Q: The target is a thioredoxin domain-containing protein from Gossypium: MKIRGIYSSKTINSMELYIKTFPNIPKIQPKVTSFHRATTKRKRMGNKASTAKIIEMQSASQWRAQLEASKQSNKLLVIDFSATWCGPCKWMEPVIEEYANLYADVEFIKIDVDTLEDVARQFKVEAMPTFVLVKKGKEICRLVGAKKTELQKLIEKHRFDN

The starting nanobody, numbered sequentially along its chain, is: EVQLVESGGGLVQPGGSLRLSCAASGFTDDDYFMSWVRQAPGKGLEWIGTIHGDGRAWYNPSLKSLVTISRDNSKNTLYLQMNSLRAEDTATYYCAADYEGVMVRLIPEADYWGQGTTVTVSS

Structure prediction before any mutation:
Amino acid sequence: MKIRGIYSSKTINSMELYIKTFPNIPKIQPKVTSFHRATTKRKRMGNKASTAKIIEMQSASQWRAQLEASKQSNKLLVIDFSATWCGPCKWMEPVIEEYANLYADVEFIKIDVDTLEDVARQFKVEAMPTFVLVKKGKEICRLVGAKKTELQKLIEKHRFDN
Amino acid sequence: EVQLVESGGGLVQPGGSLRLSCAASGFTDDDYFMSWVRQAPGKGLEWIGTIHGDGRAWYNPSLKSLVTISRDNSKNTLYLQMNSLRAEDTATYYCAADYEGVMVRLIPEADYWGQGTTVTVSS
């Protein structure tokens, strides 16, 4: 079955730009090799005073500053590529908020693919949600789909791999 | 082995209401997404909304005030309640499901689709 959406003129303009940015693709199933050897025990970051933050990138210049900061840091950076029309992305929002509270040593950011189209294109993000894990300015793995348990395993695996 | 079967379509007058059903079989738990998508004659697909087994639902903003999606996990059945129907709501309504919640170009990339049920809004 072919899949296409039809929306208002404003929605149509956003959809046309999205289609240009994300070429026609089949279903994407990145998996299995996303896991490194799991030798690190799980740790609950139960800091009672912890204030977790998910930072939504508002501009390409803010993103470039975030990437430069990552190059100078050993912290894991988790990028949530999302869209406002993506229901499963919204389903994941409270999950990512929970992980941000639990893993205070991990940096979480959100990129709206319609707002920061060039960044999404540079990462070749074609489906939502897509989570990209970055260390020292370089992508180390990614996860496509609303797979909360698999995302948690990737975060725990890589948060300690200094 | 997964099957989705829509029902409840038919002829309805403008201003009327209709409830569609989608019976799901072959799933082993409730941890998956289900969606309603419609196709008007001569038009492309239009996403209506998506619901997870935990009961949270999301809707196409242009349709949100007109529709309600619900899911009865004990019966493995998805529902679409439509109110204040208009001629432009005439379409074939499809049920879709998948485990991963992947969306491309505003449409779910679902692994399983029903065959559709037709709704005609006509005076």

A: All structures and binding effects here are predictions, which experiments might not bear out.

Q: What happens with the binder substitutions histidine 52 to leucine and leucine 106 to aspartate?

A: His52, in CDR2, hydrogen-bonds to target Trp91, while Leu106, in CDR3, rests against target Trp85. Predicted affinity falls. Both replacements still touch their tryptophans, but binder positions 52 and 54 lose their hydrogen bonds to Trp91, a plausible cost.

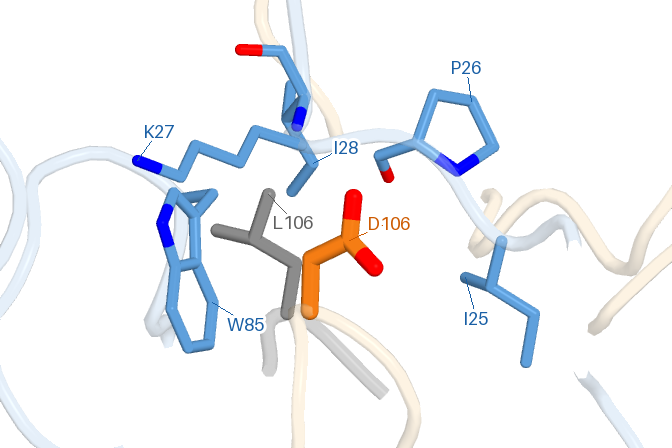
Leucine 106 to aspartate near target Trp85, with the old side chain gray, the new one orange and target residues blue. Each close-up shows one of several predicted models, with close polar atoms joined by dashes; the description keeps to bonds found in a majority of the models.

Q: What about phenylalanine 33 to leucine?

A: Phe33, in CDR1, contacts target Pro88, Trp91 and Ala146. The substitution is predicted to weaken binding greatly, and no reliable binding arrangement emerges. Leucine may be too small to replace the ring.

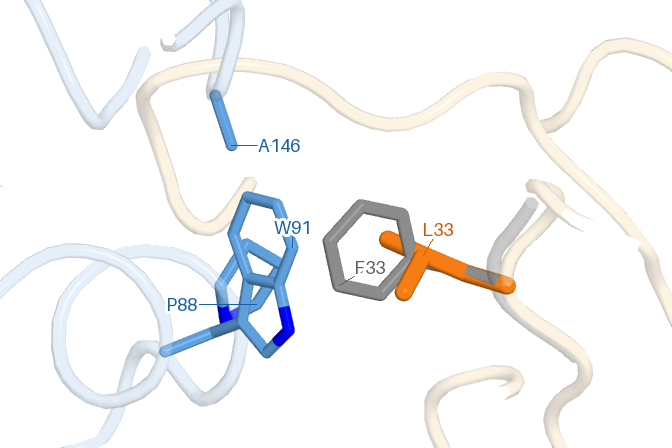
Phenylalanine 33 to leucine beside target Pro88, Trp91 and Ala146.

Q: And isoleucine 107 to alanine with aspartate 111 to glutamine?

A: Neither CDR3 residue touches the target consistently. Predicted affinity is about unchanged, so the starting design remains the current lead. Gln111 only grazes target Lys2, probably adding little.

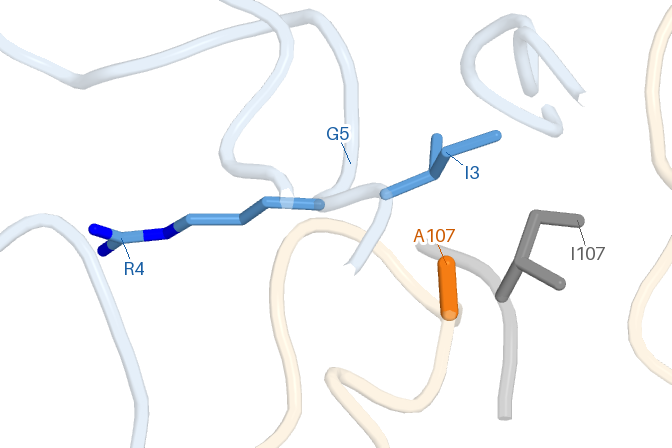
Isoleucine 107 to alanine, with target Ile3, Arg4 and Gly5.

Q: How do glycine 101 to glutamine and glutamate 109 to glutamine fare?

A: Gly101 brushes target Pro88, Met128 and Pro129, while Glu109 has no stable partner. The pair underperforms in silico. Gln101 meets target Pro88 and Gln109 target Tyr18, but binder Asp54's counterpart in CDR3, the acidic Glu100, loses its backbone hydrogen bond to target Ala146. A side chain at 101 may displace the loop.

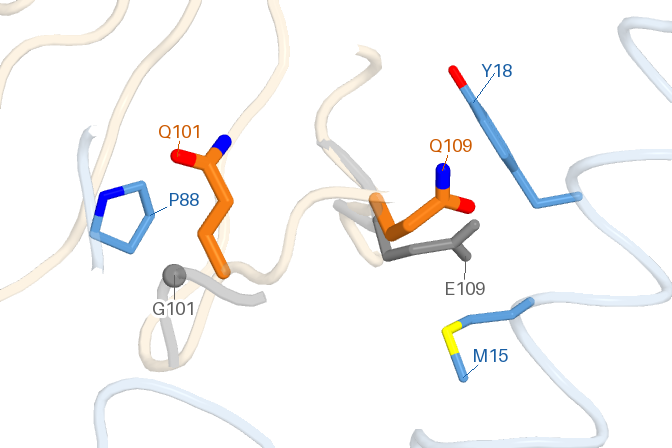
Glycine 101 to glutamine and glutamate 109 to glutamine, with target Tyr18 and Pro88.

Q: What of histidine 52 to glycine plus isoleucine 107 to arginine?

A: His52 bonds to target Trp91, whereas Ile107 lacks a regular contact. This trial is predicted to be severely damaging, leaving the binder's placement uncertain. Losing the histidine ring could be responsible, though the arginine's effect cannot be separated.

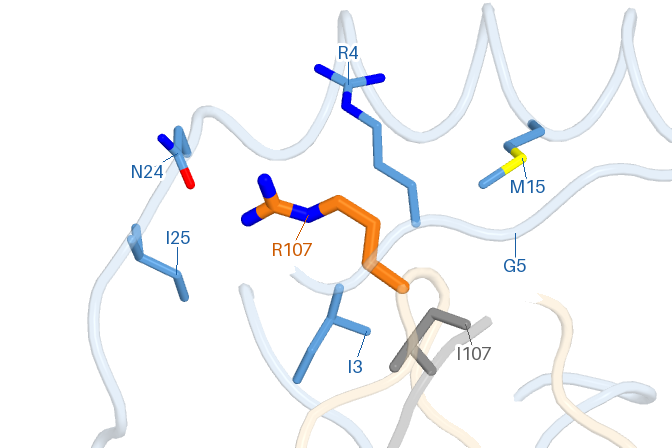
Isoleucine 107 to arginine, with target Arg4, Met15 and Ile25.

Q: And glycine 101 to leucine alone?

A: Gly101 lies just within reach of target Pro88, Met128 and Pro129. Predicted affinity falls sharply, and no dependable complex forms in the prediction. There is probably too little room for leucine.

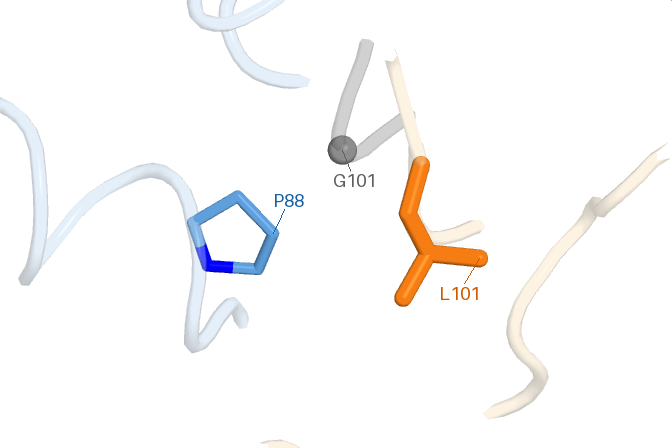
Glycine 101 to leucine beside target Pro88.

Q: What does histidine 52 to methionine do?

A: His52 both touches and hydrogen-bonds to target Trp91. Methionine is predicted to weaken binding. It keeps the contact without the bond, and Trp91 also loses its bond to binder Asp54 and its contact with binder Trp58. Histidine's polar ring may organize this cluster.

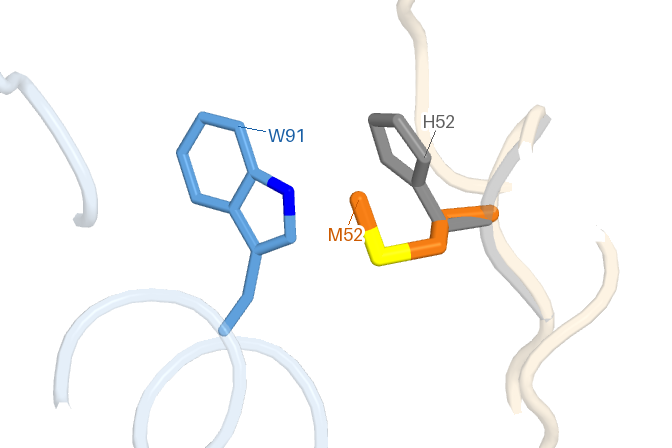
Histidine 52 to methionine beside target Trp91.

Q: How about tryptophan 58 to phenylalanine with glutamate 100 to aspartate?

A: Trp58 lies against target Gly87, Lys90 and Trp91. Glu100 makes a backbone hydrogen bond with target Ala146 and a salt bridge with target Lys147. The pair outperforms in silico and becomes the current lead. Both smaller residues keep these interactions as the binder repositions, so the contacts do not explain the gain.

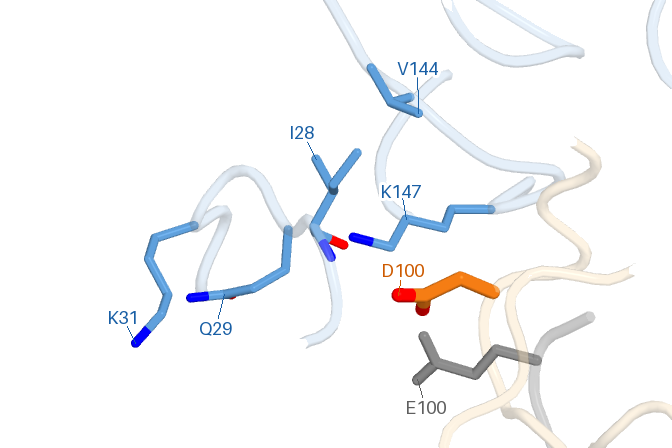
Glutamate 100 to aspartate, with target Val144 and Lys147.

Q: And arginine 105 to aspartate?

A: In the current lead, Arg105 skims target Met15 and Trp85. Predicted affinity rises, and the substitution is carried forward. Asp105 lightly touches target Lys2 and Trp85. A negative charge may suit the nearby lysine, though such faint contacts are weak evidence.

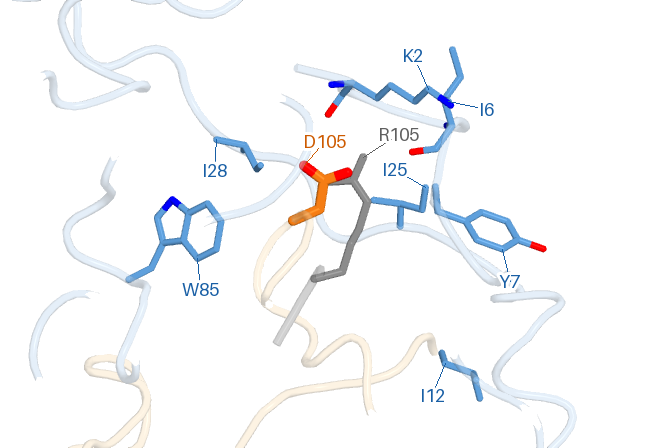
Arginine 105 to aspartate, with target Lys2 and Trp85.

Q: What follows from histidine 52 to alanine and phenylalanine 58 to serine?

A: Both rings contact target Trp91, and Phe58 also covers target Gly87 and Lys90. The pair is predicted to weaken binding greatly. Ala52 still reaches Trp91, but Ser58 merely grazes Gly87. Stripping so much packing from this helix is the likely cause.

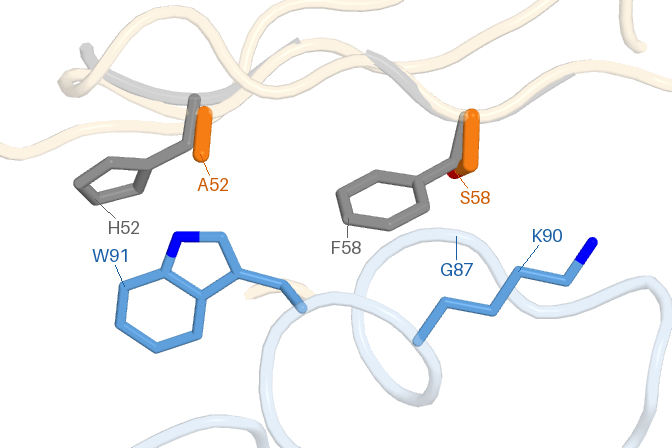
Histidine 52 to alanine and phenylalanine 58 to serine, with target Gly87, Lys90 and Trp91.

Q: And phenylalanine 58 to isoleucine with tyrosine 112 to leucine?

A: Phe58 sits on target Gly87, Lys90 and Trp91, while Tyr112 brushes target Asn13. The variant underperforms in silico. Ile58 keeps the same partners, and Leu112 has no lasting one. A branched chain may fit the helix less well than a flat ring, but either substitution could matter.

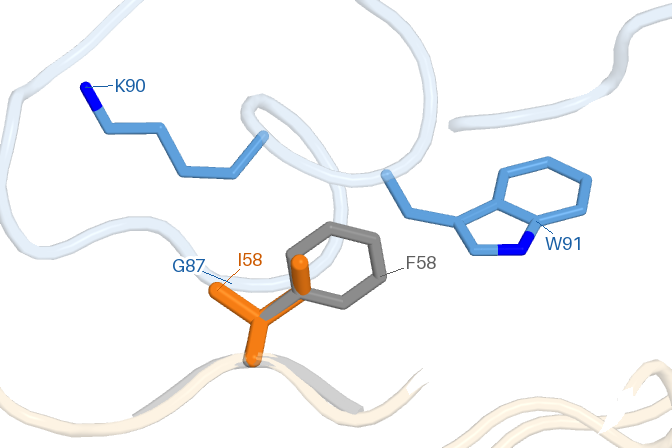
Phenylalanine 58 to isoleucine beside target Gly87, Lys90 and Trp91.

Q: What about phenylalanine 33 to tryptophan and isoleucine 107 to leucine?

A: Phe33 touches target Pro88, Trp91 and Ala146, while Ile107 has no consistent partner. The pair is predicted to strengthen binding and joins the current lead. Trp33 retains Pro88 and Trp91, and Leu107 reaches target Ile28, although binder Arg56 loses a hydrogen bond to the Trp91 backbone. The broader ring, the added hydrophobic contact or both may help.

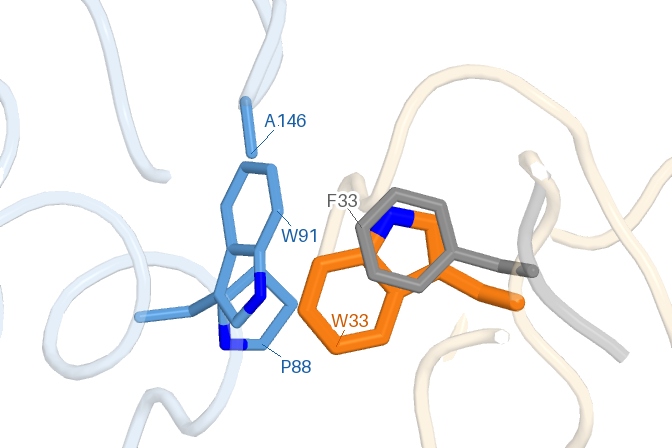
Phenylalanine 33 to tryptophan, with target Pro88, Trp91 and Ala146.

Q: How does phenylalanine 58 to methionine fare?

A: Phe58 rests on target Gly87, Lys90 and Trp91. Predicted affinity falls, even though methionine keeps those neighbors and binder Trp47 gains contact with target Trp85. This single substitution suggests that a rigid aromatic face serves better here than a flexible hydrophobic chain.

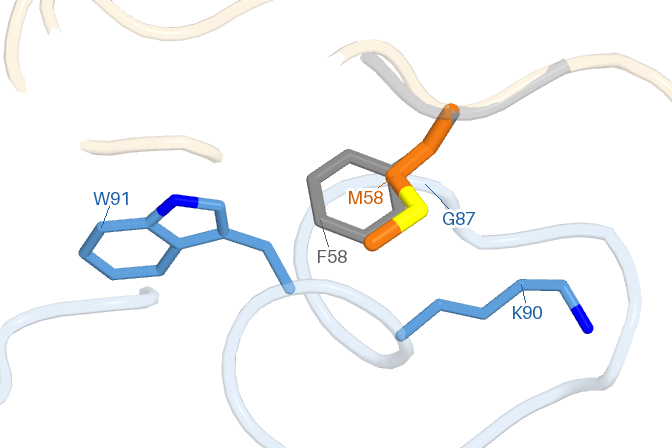
Phenylalanine 58 to methionine beside target Gly87, Lys90 and Trp91.

Q: And valine 102 to isoleucine?

A: Val102 contacts target Val144, on a strand. Isoleucine is predicted to be tolerated, without clear gain, and is not kept. It reaches target Gly145 as well, so the extra carbon apparently fits but contributes little.

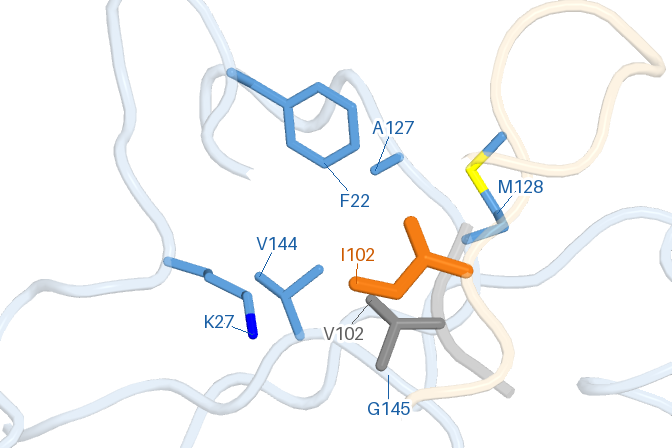
Valine 102 to isoleucine near target Val144 and Gly145.

Q: What of tryptophan 33 to leucine with leucine 107 to asparagine?

A: Trp33 lies against target Pro88 and Trp91, and Leu107 against target Ile28. The pair is predicted to be highly damaging, with no trustworthy placement of the binder. This echoes the earlier leucine at 33, although polar asparagine may add to the loss.

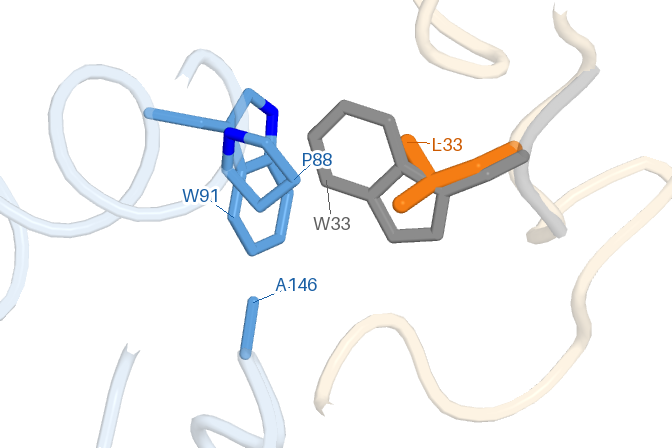
Tryptophan 33 to leucine, with target Pro88, Trp91 and Ala146.

Q: What does glycine 101 to threonine do?

A: Gly101 lightly contacts target Pro88, Met128, Pro129, Gly145 and Ala146. Predicted affinity falls steeply. Thr101 grazes only Pro88, binder Val102 gains contacts with target Ala127 and Met128, and binder Asp100 loses its backbone bond to Ala146. As with glutamine, a side chain seems to push the loop out of place.

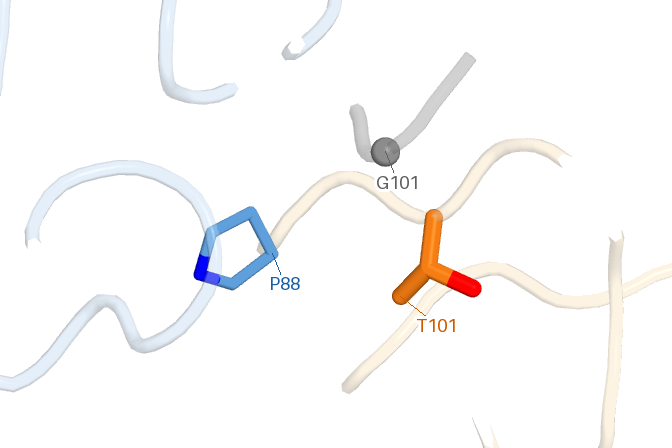
Glycine 101 to threonine beside target Pro88.

Q: And arginine 56 to serine with valine 104 to lysine?

A: Arg56 leans on target Trp91, and Val104 on target Ala127. Predicted affinity holds about level, so the current lead stays. Ser56 scarcely reaches Trp91, while Lys104 keeps Ala127 and adds target Glu126. A loss and a gain may cancel, or neither may matter much.

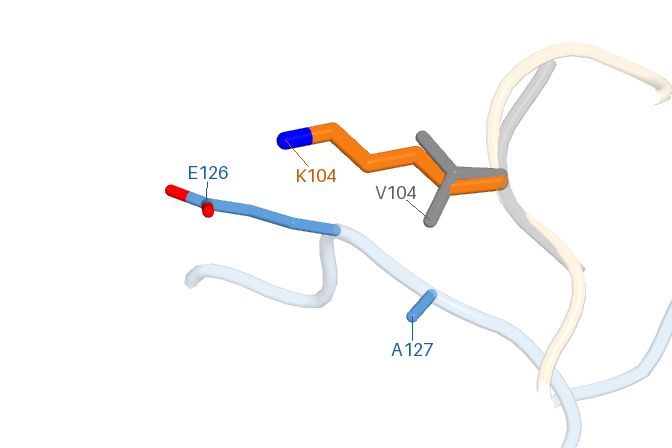
Valine 104 to lysine beside target Glu126 and Ala127.

Q: How about aspartate 105 to tryptophan?

A: In the current lead, Asp105 contacts target Thr33. The substitution is predicted to weaken binding. Trp105 loses that contact and only skims target Trp85, suggesting that a small acidic residue suits this spot better than a bulky one.

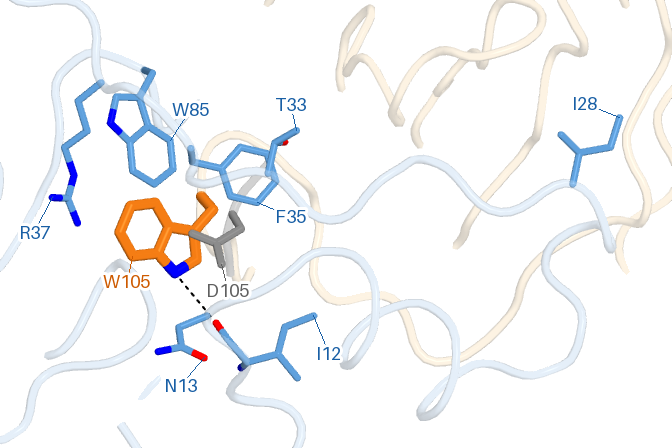
Aspartate 105 to tryptophan, with target Thr33, Arg37 and Trp85.

Q: Which design comes out best overall?

A: The current lead, which far outperforms the start in silico. It carries phenylalanine 33 to tryptophan, tryptophan 58 to phenylalanine, glutamate 100 to aspartate, arginine 105 to aspartate and isoleucine 107 to leucine.

Its sequence is: EVQLVESGGGLVQPGGSLRLSCAASGFTDDDYWMSWVRQAPGKGLEWIGTIHGDGRAFYNPSLKSLVTISRDNSKNTLYLQMNSLRAEDTATYYCAADYDGVMVDLLPEADYWGQGTTVTVSS

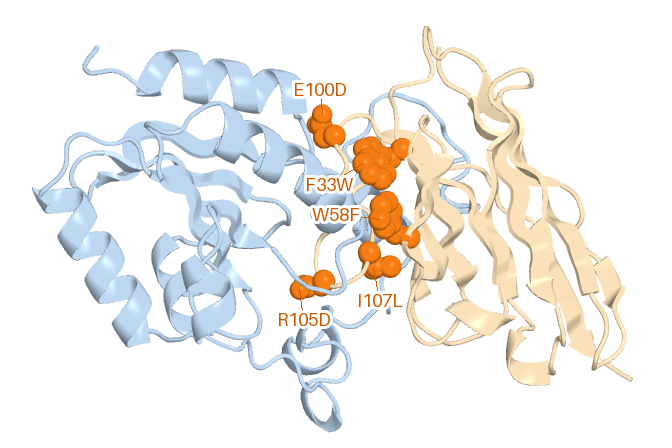
The final complex, with the target pale blue, the binder pale orange and side chains that differ from the start as orange spheres.

Q: What does this target want from a binder?

A: The predictions favor rings around the target helix bearing Pro88 and Trp91: aromatics at binder positions 33 and 58, and histidine at 52, with Asp54 hydrogen-bonding nearby. In CDR3 they favor glycine at 101, aspartate at 105, and an acidic residue at 100 that pairs with target Lys147 while its backbone bonds to target Ala146.

Hydrophobic CDR3 residues supply further modelled contacts, with Val102 on target Val144, Leu106 on target Trp85 and Leu107 on target Ile28. Binder Met103, never varied, touches target Trp85, Cys86 and Pro88 and forms a backbone bond with target Met128. Trp33, Phe58, Asp100 and Leu107 enter the binder in pairs, so none earns individual credit.

The predictions argue against adding a side chain at 101, placing leucine at 33, losing the ring at 52 or 58, or putting a bulky residue at 105.